Substitutions in a minibinder directed against a bacterial nuclease domain

The target is a bacterial protein containing a Phage-Barnase-EndoU-ColicinE5/D-RelE like nuclease 2 domain. Its binding site spans strands, loops and helices, and is met by the second and third helices of a 76-residue minibinder and the loop between them.

Target sequence: MTWKLVNYCDENDYRAHFVRVYCSGPINTHDGIAVRFRRDQFDHCFYESTRRNGIKDQFSGVRAERIDWIKATLEDPSACQLAGWDAQKRRYDHNRRVALVKGNYVVVISLKSKTTANFVTAYLMDTPASLQKLTKAPKWVPPP

Starting binder: GPMTELEKMRAKSPELGEALKELKAEYKEYKKDGLKEMASASRDEMKWALKDYAEKHGKSKAEFAELVEEAEKELQ

Predicted structure:
């Protein structure tokens, strides 16, 4: 398997790539969860904030060149699948979110059923401390 | 007094109201832990859920904008 970077000169080519690869049908995880993508997730995933107000206002070539890594992570049986944290109950919830981690690359999905999920986001973890906090989560166990 | 759009949503869809509480709590916890992308993901899920609600219930663009603004104020 190759973790190749995608090199376009124009944001619109990355957007067309995202629509073609991710929005035309689900991508299955290696263990059979069908993950669906929304077109407007391109802006949420490949833009970043230049201000500390949380508004994503600038296209990120660094995120965009890794556009194929989302699919590669979902399909990679060696990616670590981690349960999501439930802040209200203060426990890990295996029914809601899964973080798939390969190296410092993270893909987050939100479960809709035992076999379906929505893509949430994907990113490179920016510090070892943040990666350590995320990876403290227990391995995800499919709910019965 | 007149109900806000967020109050109307909570009355009409208690299940969504509870889901938003969980997403808000997750946002705050991730932000506290410095997990900015996870916090952003929780905020995005909240907006997507509100968009789905607004479309299902025929809300205008102005009503949807008010709903999102009110929900986002609770993240502060």
């Amino acid at each position: 398997m190759t973790w190749k970077l995608v090199n376009y000169c124009d944001e619109n080519d990355y957007r067309a790539h995202f629509v073609r690869v991710y929005c035309s049908g689900p991508i299955n995880t290696h263990d059979g969860i069908a993950v669906r993508f929304r077109r407007d997730q391109f802006d949420h995933c490949f833009y970043e904030s230049t201000r500390r107000n949380g508004i994503k206002d600038q296209f990120s070539g660094v995120r965009a060149e890794r556009i194929d890594w989302i699919k590669a992570t979902l399909e990679d049986p060696s990616a670590c699948q981690l349960a999501g944290w439930d802040a209200q109950k203060r426990r890990y919830d295996h029914n809601r979110r899964v973080a798939l981690v390969k190296g410092n690359y993270v893909v987050v999905i939100s479960l809709k059923s035992k076999t379906t999920a929505n893509f949430v986001t994907a990113y490179l973890m920016d510090t070892p401390a943040s990666l350590q906090k995320l990876t403290k989560a227990p391995k995800w166990v499919p709910p019965p | 007094g007149p109900m806000t759009e967020l109050e109307k949503m909570r009355a009409k869809s208690p299940e969504l109201g509870e889901a938003l509480k969980e997403l808000k709590a997750e946002y705050k916890e991730y932000k506290k832990d410095g997990l900015k992308e996870m916090a952003s993901a929780s905020r995005d899920e909240m907006k997507w859920a509100l968009k789905d609600y607004a479309e299902k219930h025929g809300k205008s663009k102005a009503e949807f904008a008010e709903l999102v603004e009110e929900a986002e104020k609770e993240l502060q």

All structures and outcomes here are computed, and no affinity has been measured. Each mutant is made from, and compared with, the best design so far, called the incumbent. Substitutions are always in the binder.

1. Put simply, Glu22Ser, Glu29Met and Asp33Tyr together leave predicted binding much as before. Ser22 hydrogen-bonds to target Gln88 and removes an acid from beside target Asp86 and Asp93, but forfeits a salt bridge to target Arg96. Met29 exchanges a salt bridge to target Arg90 for contact with target Trp85, while Tyr33 keeps the backbone hydrogen bond to target Lys133. Gains and losses may cancel, and the starting design remains the incumbent.

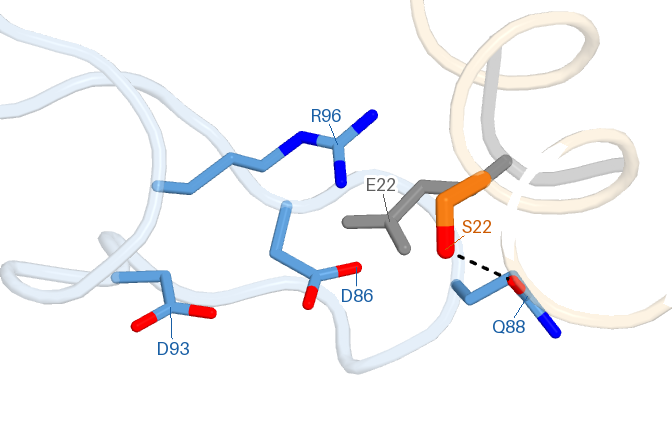
Glu22Ser beside target Asp86, Gln88, Asp93 and Arg96, with the old side chain gray, the new one orange and target residues blue. Dashes in these pictures mark polar contacts in a single prediction; the text follows the consensus of the predictions, so the two can differ.

2. With Ala41Gly, predicted binding is essentially unaffected. Removing this methyl group from the third helix ends its contact with target Thr121, while binder Met38 gains contact with target Leu134. The methyl appears dispensable, but the substitution is not retained here.

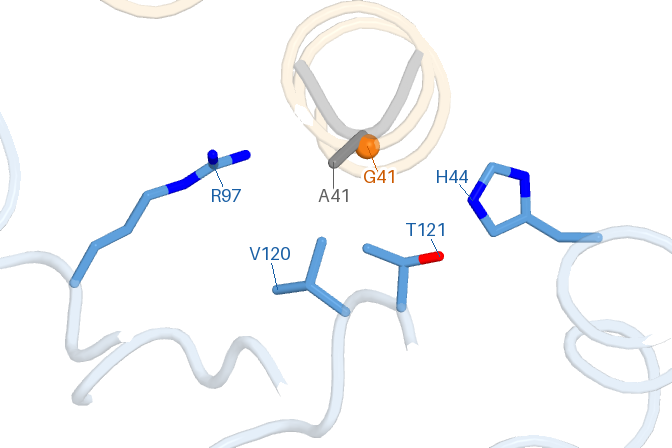
Ala41Gly with target His44, Arg97, Val120 and Thr121.

3. Glu22Gln registers as a predicted gain in affinity. This second-helix residue loses its salt bridge to target Arg96 but keeps its backbone hydrogen bond to target Gln88, and the neutral amide no longer repels target Asp86 and Asp93. That relief plausibly outweighs the lost bridge, although mutant 1 removed the same charge, amid other changes, without benefit. New contacts may also help: binder Leu35, Met38 and Arg43 reach target Lys133, Leu134 and the Asn53 backbone, respectively. This mutant becomes the incumbent.

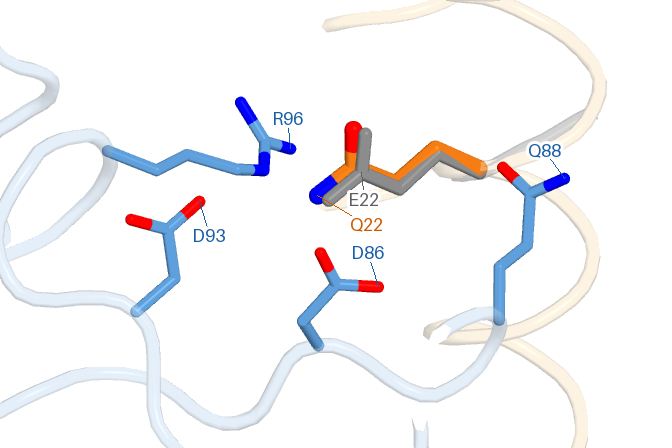
Glu22Gln with target Asp86, Gln88, Asp93 and Arg96.

4. Following Gly34Asn, modelled binding is practically unaltered. This loop position only grazes the target, at Ser130 before and Ala129 after. Nearby, binder Glu29 gains a hydrogen bond to target Trp85 and binder Asp33 loses its bond to target Lys133, among other exchanges that seem to balance. Gly34 stays.

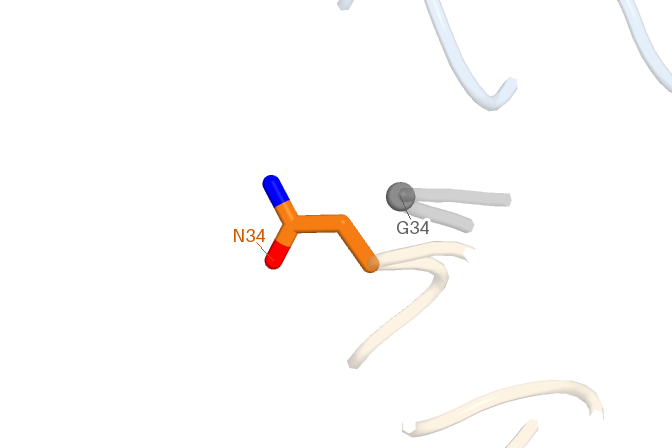
Gly34Asn, with no target residue near enough to be drawn.

5. As far as predicted binding goes, Glu26Asp is neutral. Glutamate on the second helix forms salt bridges with target Arg96 and Arg97. The shorter aspartate keeps the Arg96 bridge and hydrogen-bonds to the backbone of target Ala87, but lies near the like-charged target Asp86. Either acid appears to serve, and Glu26 is kept.

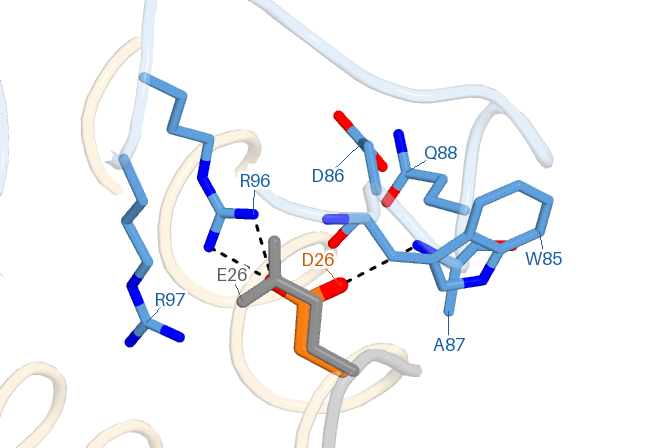
Glu26Asp with target Trp85, Asp86, Ala87, Gln88, Arg96 and Arg97.

6. Computed affinity after Ser42Pro turns out lower. Proline cannot reproduce the serine's hydrogen bond to target Arg97, and it may distort the third helix, since it lacks a backbone NH. Consistent with this, binder Glu37 loses its salt bridge to target Lys56 and binder Glu45 its hydrogen bond to target Ser110. The incumbent stands.

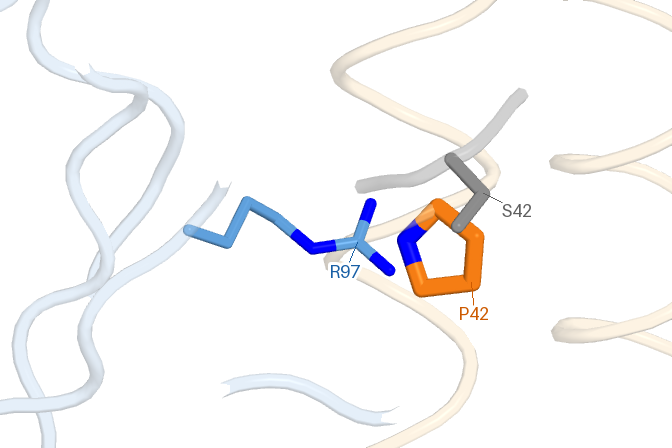
Ser42Pro with target Arg97.

7. In short, Glu26Lys is predicted to make the binder hold less tightly. The mutant cannot be placed reliably on the target, so its contacts are unknown. A positive charge where an acid paired with target Arg96 and Arg97 probably turns attraction into repulsion, which would also explain why aspartate is tolerated. Lysine is rejected.

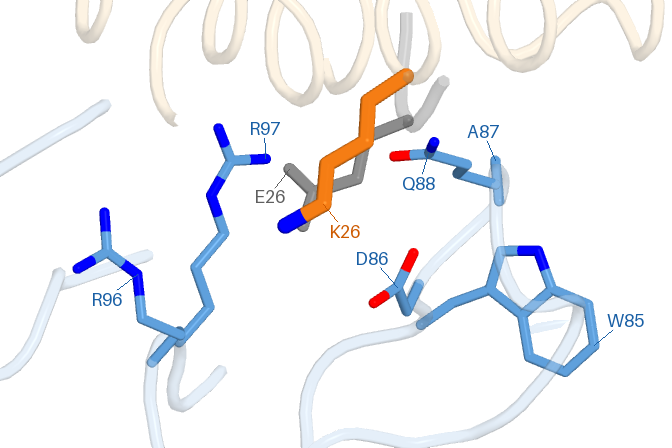
Glu26Lys with target Trp85, Asp86, Ala87, Gln88, Arg96 and Arg97.

8. With Glu29Asp, Asp33Glu and Ala41Gly combined, predicted binding improves greatly. The incumbent's Glu29 only brushes target Trp85 and Ala87, whereas Asp29 rests against both, hydrogen-bonds to Trp85 and forms a salt bridge with target Arg90. Glu33 preserves the backbone bond to target Lys133, Gly41 gives up target Thr121, and binder Gln22 gains a hydrogen bond to target Asp86. The clearest new contacts are at position 29, but no mutant isolates that change, so the credit belongs to the set. All three pass into the new incumbent.

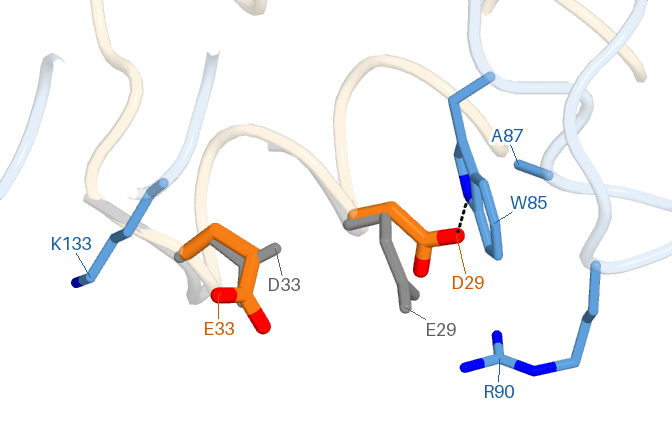
Glu29Asp and Asp33Glu with target Trp85, Ala87, Arg90 and Lys133.

9. Ala19Glu registers as a predicted loss of affinity. Alanine at this second-helix position has no persistent target contact. Glutamate forms a salt bridge with target Arg96, but binder Glu45 loses its own bridge to that residue. The acids may be competing for one partner, although an exchange alone does not clearly explain the decline. Ala19 stays.

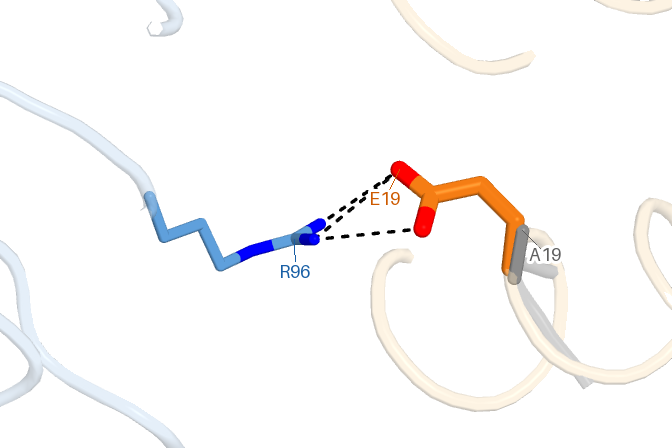
Ala19Glu with target Arg96.

10. Following Ser42Gln, modelled binding is sharply reduced. The hydrogen bond to target Arg97 disappears, glutamine finds no lasting partner, and the binder adopts a different pose. Glutamine suits helices, so this result and the proline result together suggest a need for serine's small size and hydroxyl group. The mutant is discarded.

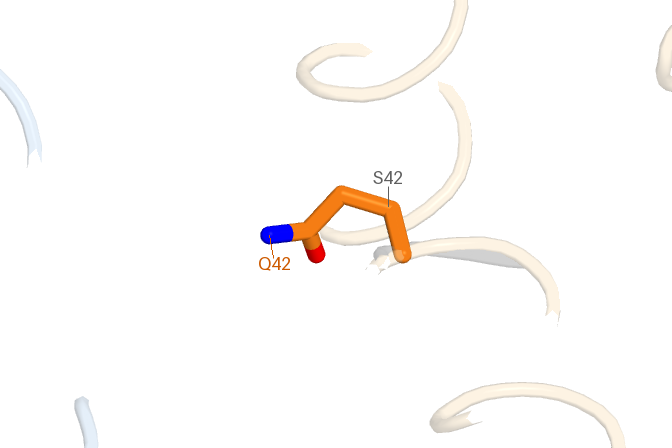
Ser42Gln, with the earlier binder superposed on the mutant's pose and no target residue near enough to be drawn.

11. For predicted binding, the combination of Leu23Val, Ser42Gly and Glu45Thr is highly detrimental. No dependable binding arrangement emerges. Leu23 only skims target Arg96, but Ser42 bonds to target Arg97, and Glu45 pairs with both arginines, hydrogen-bonds to target Ser110 and lies against target Val120. Dismantling this polar network is a likely cause, though the individual effects cannot be separated. None is kept.

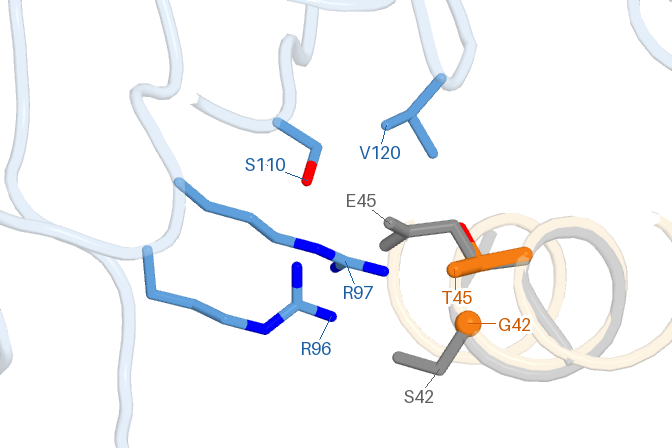
Glu45Thr and Ser42Gly, with the mutant superposed on the earlier design's pose, beside target Arg96, Arg97, Ser110 and Val120.

12. Computed affinity after Lys21His, Gln22Met and Asp52Pro turns out much lower. His21 moves from slight to closer contact with target Gln88. Met22 lies against target Gln88 and Arg96 but lacks the hydrogen bond to target Asp86. Pro52 abolishes a salt bridge to target Arg38 and may disrupt the third helix. The added packing seems not to compensate for the polar losses, and the incumbent is unchanged.

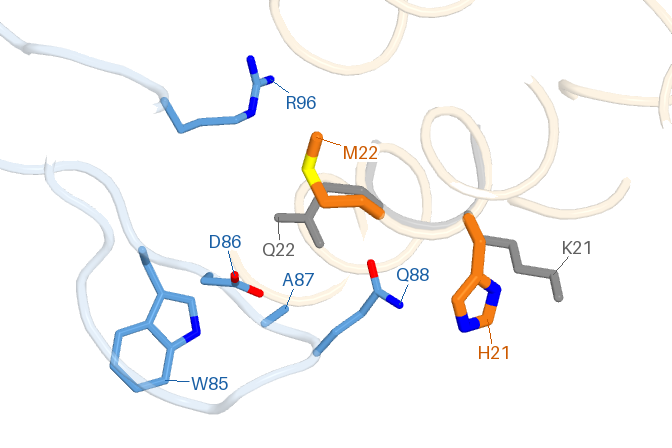
Gln22Met and Lys21His with target Trp85, Asp86, Ala87, Gln88 and Arg96.

13. Put plainly, Leu23Val, Glu26Arg and Leu35Ala are together expected to make the binder adhere far less tightly. Arg26 bonds to the backbone of target Trp85, but replaces the salt bridges to target Arg96 and Arg97 with a like charge beside Arg97. Ala35 largely loses the loop's contact with target Ser130 and Lys133, and Val23 has no stable partner. The pose shifts, separating binder Asp29 from Trp85. Charge repulsion would agree with Glu26Lys, but need not be the only cause. The set is rejected.

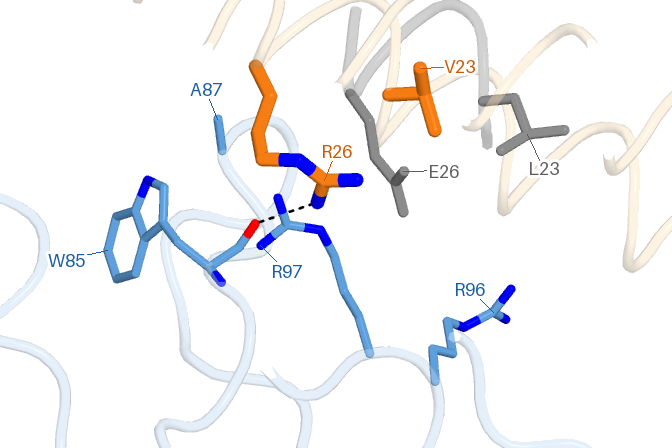
Glu26Arg and Leu23Val with target Trp85, Ala87, Arg96 and Arg97.

14. With Asp29Asn, Leu35Met and Met38Ile, predicted binding suffers badly. Asn29 still touches target Ala87 but loses target Trp85 and Arg90, and Met35 trades target Ser130 for Leu134. On the third helix, Met38 spans target Val108, Tyr123 and Leu134, whereas the shorter, branched Ile38 reaches only Tyr123. Both the lost charge and the poorer hydrophobic fit could contribute. The incumbent remains.

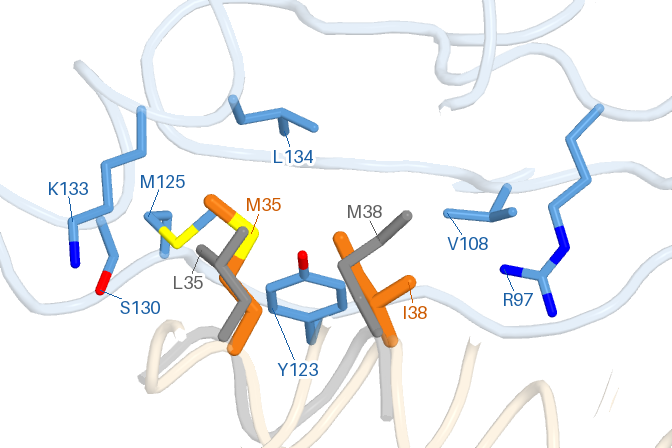
Met38Ile and Leu35Met with target Arg97, Val108, Tyr123, Met125, Ser130, Lys133 and Leu134.

15. Glu26Asp, now on the newer incumbent, registers little predicted change in affinity. Aspartate again keeps target Arg96, gives up target Arg97 and bonds to the backbone of target Ala87. Binder Gln22 loses its hydrogen bond to target Asp86 without evident net cost. Charge seems to matter more than length at position 26, and glutamate is retained.

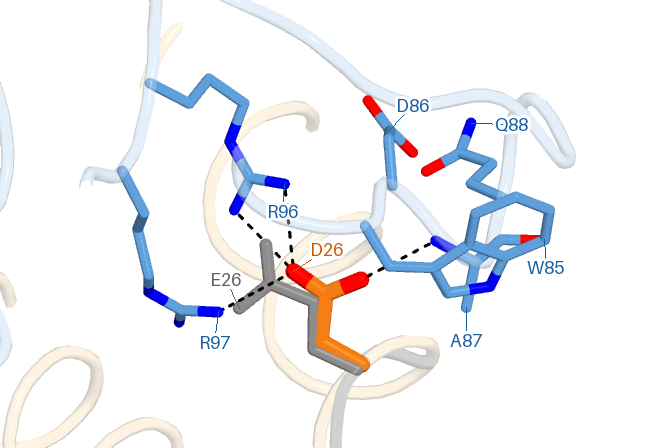
Glu26Asp in this background, with target Trp85, Asp86, Ala87, Gln88, Arg96 and Arg97.

16. Following Asp44Ala, modelled binding is enhanced. This third-helix residue loses its hydrogen bond to target His44 but still rests against it. Elsewhere, binder Gln22 gains contact with target Arg96, binder Glu45 loses its bridge to that arginine, and binder Leu35 leaves target Lys133. These contacts do not explain the gain; alanine may help by favoring the helix and sparing the cost of desolvating a carboxylate. This mutant becomes the incumbent.

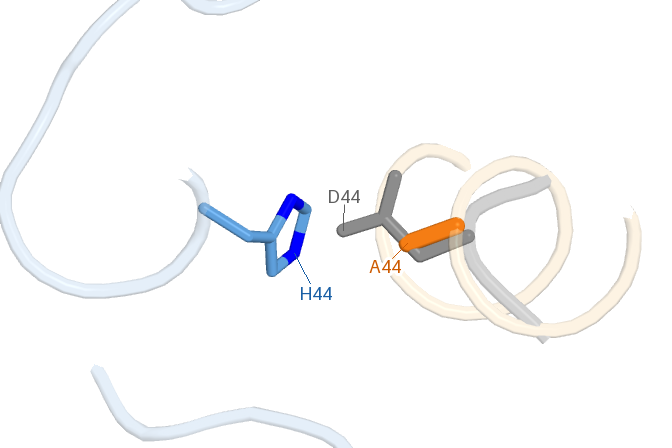
Asp44Ala with target His44.

17. Where predicted binding is concerned, Gln22Ser, Tyr27Asn and Glu33Gln are jointly detrimental. Ser22 keeps the backbone bond to target Gln88 but loses the hydrogen bond to target Asp86 and the packing against target Gln88 and Arg96. Position 27 has no regular target contact in either form, and Gln33 keeps the backbone bond to target Lys133. Binder Asp29 also loses its hydrogen bond to target Trp85. Serine may be too short, though the other substitutions could share responsibility. None is adopted.

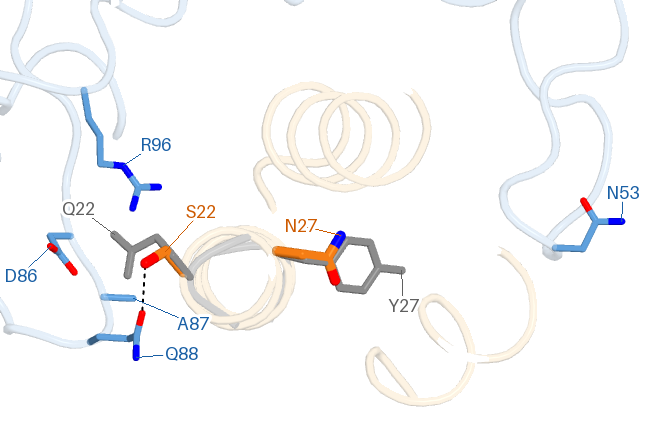
Gln22Ser and Tyr27Asn with target Asn53, Asp86, Ala87, Gln88 and Arg96.

18. Computed affinity after Ala19Glu, repeated on the present incumbent, turns out about the same. The previously unengaged position again forms a salt bridge with target Arg96. Unlike in mutant 9, binder Glu45 has no bridge there to lose, which may explain the milder outcome. The extra acid helps in neither background and is not kept.

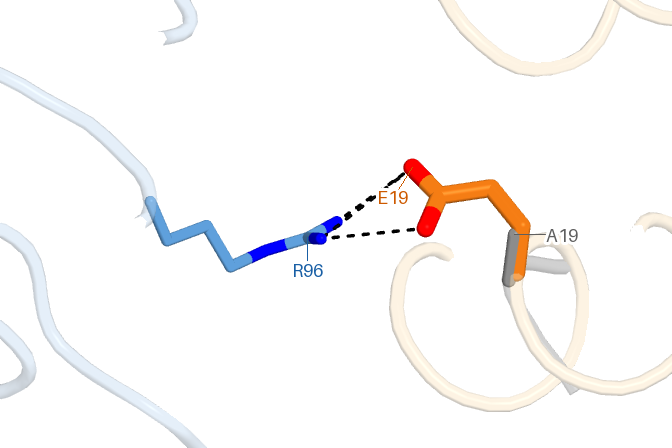
Ala19Glu in this background, with target Arg96.

The best design is mutant 16, which carries Glu22Gln, Glu29Asp, Asp33Glu, Ala41Gly and Asp44Ala. Its interface is modelled with confidence, and it is predicted to bind far better than the starting design.

Final binder: GPMTELEKMRAKSPELGEALKQLKAEYKDYKKEGLKEMASGSRAEMKWALKDYAEKHGKSKAEFAELVEEAEKELQ

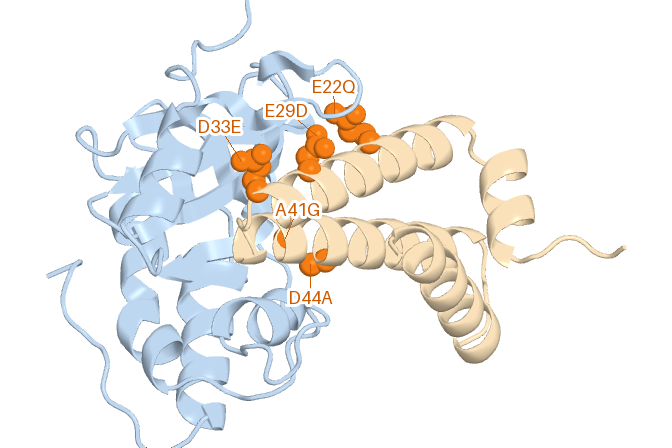
The final complex, with the target pale blue, the binder pale orange and side chains that differ from the start as orange spheres.

The predictions favor a binder that complements target Arg96 and Arg97 with an acid of either length at position 26, serine at 42 and, on less direct evidence, glutamate at 45. They favor neutral glutamine at 22, beside target Asp86 and Gln88, and alanine over aspartate at 44, against target His44. Asp29, adjoining target Trp85, is favored in combination with Glu33 and Gly41. Combined mutants also suggest keeping Leu35 against target Ser130 and the long, flexible Met38 across target Val108, Tyr123 and Leu134.

The modelled interface further includes binder Glu37 paired with target Lys56 and Arg63, binder Trp48 against target Arg38, Gln41, His44 and Val120, and binder Lys51 and Asp52 paired with target Asp40 and Arg38, respectively. None of these is tested in isolation. The predictions disfavor positive charge at binder position 26 and proline or glutamine at 42, and they offer no reward for an additional acid at 19.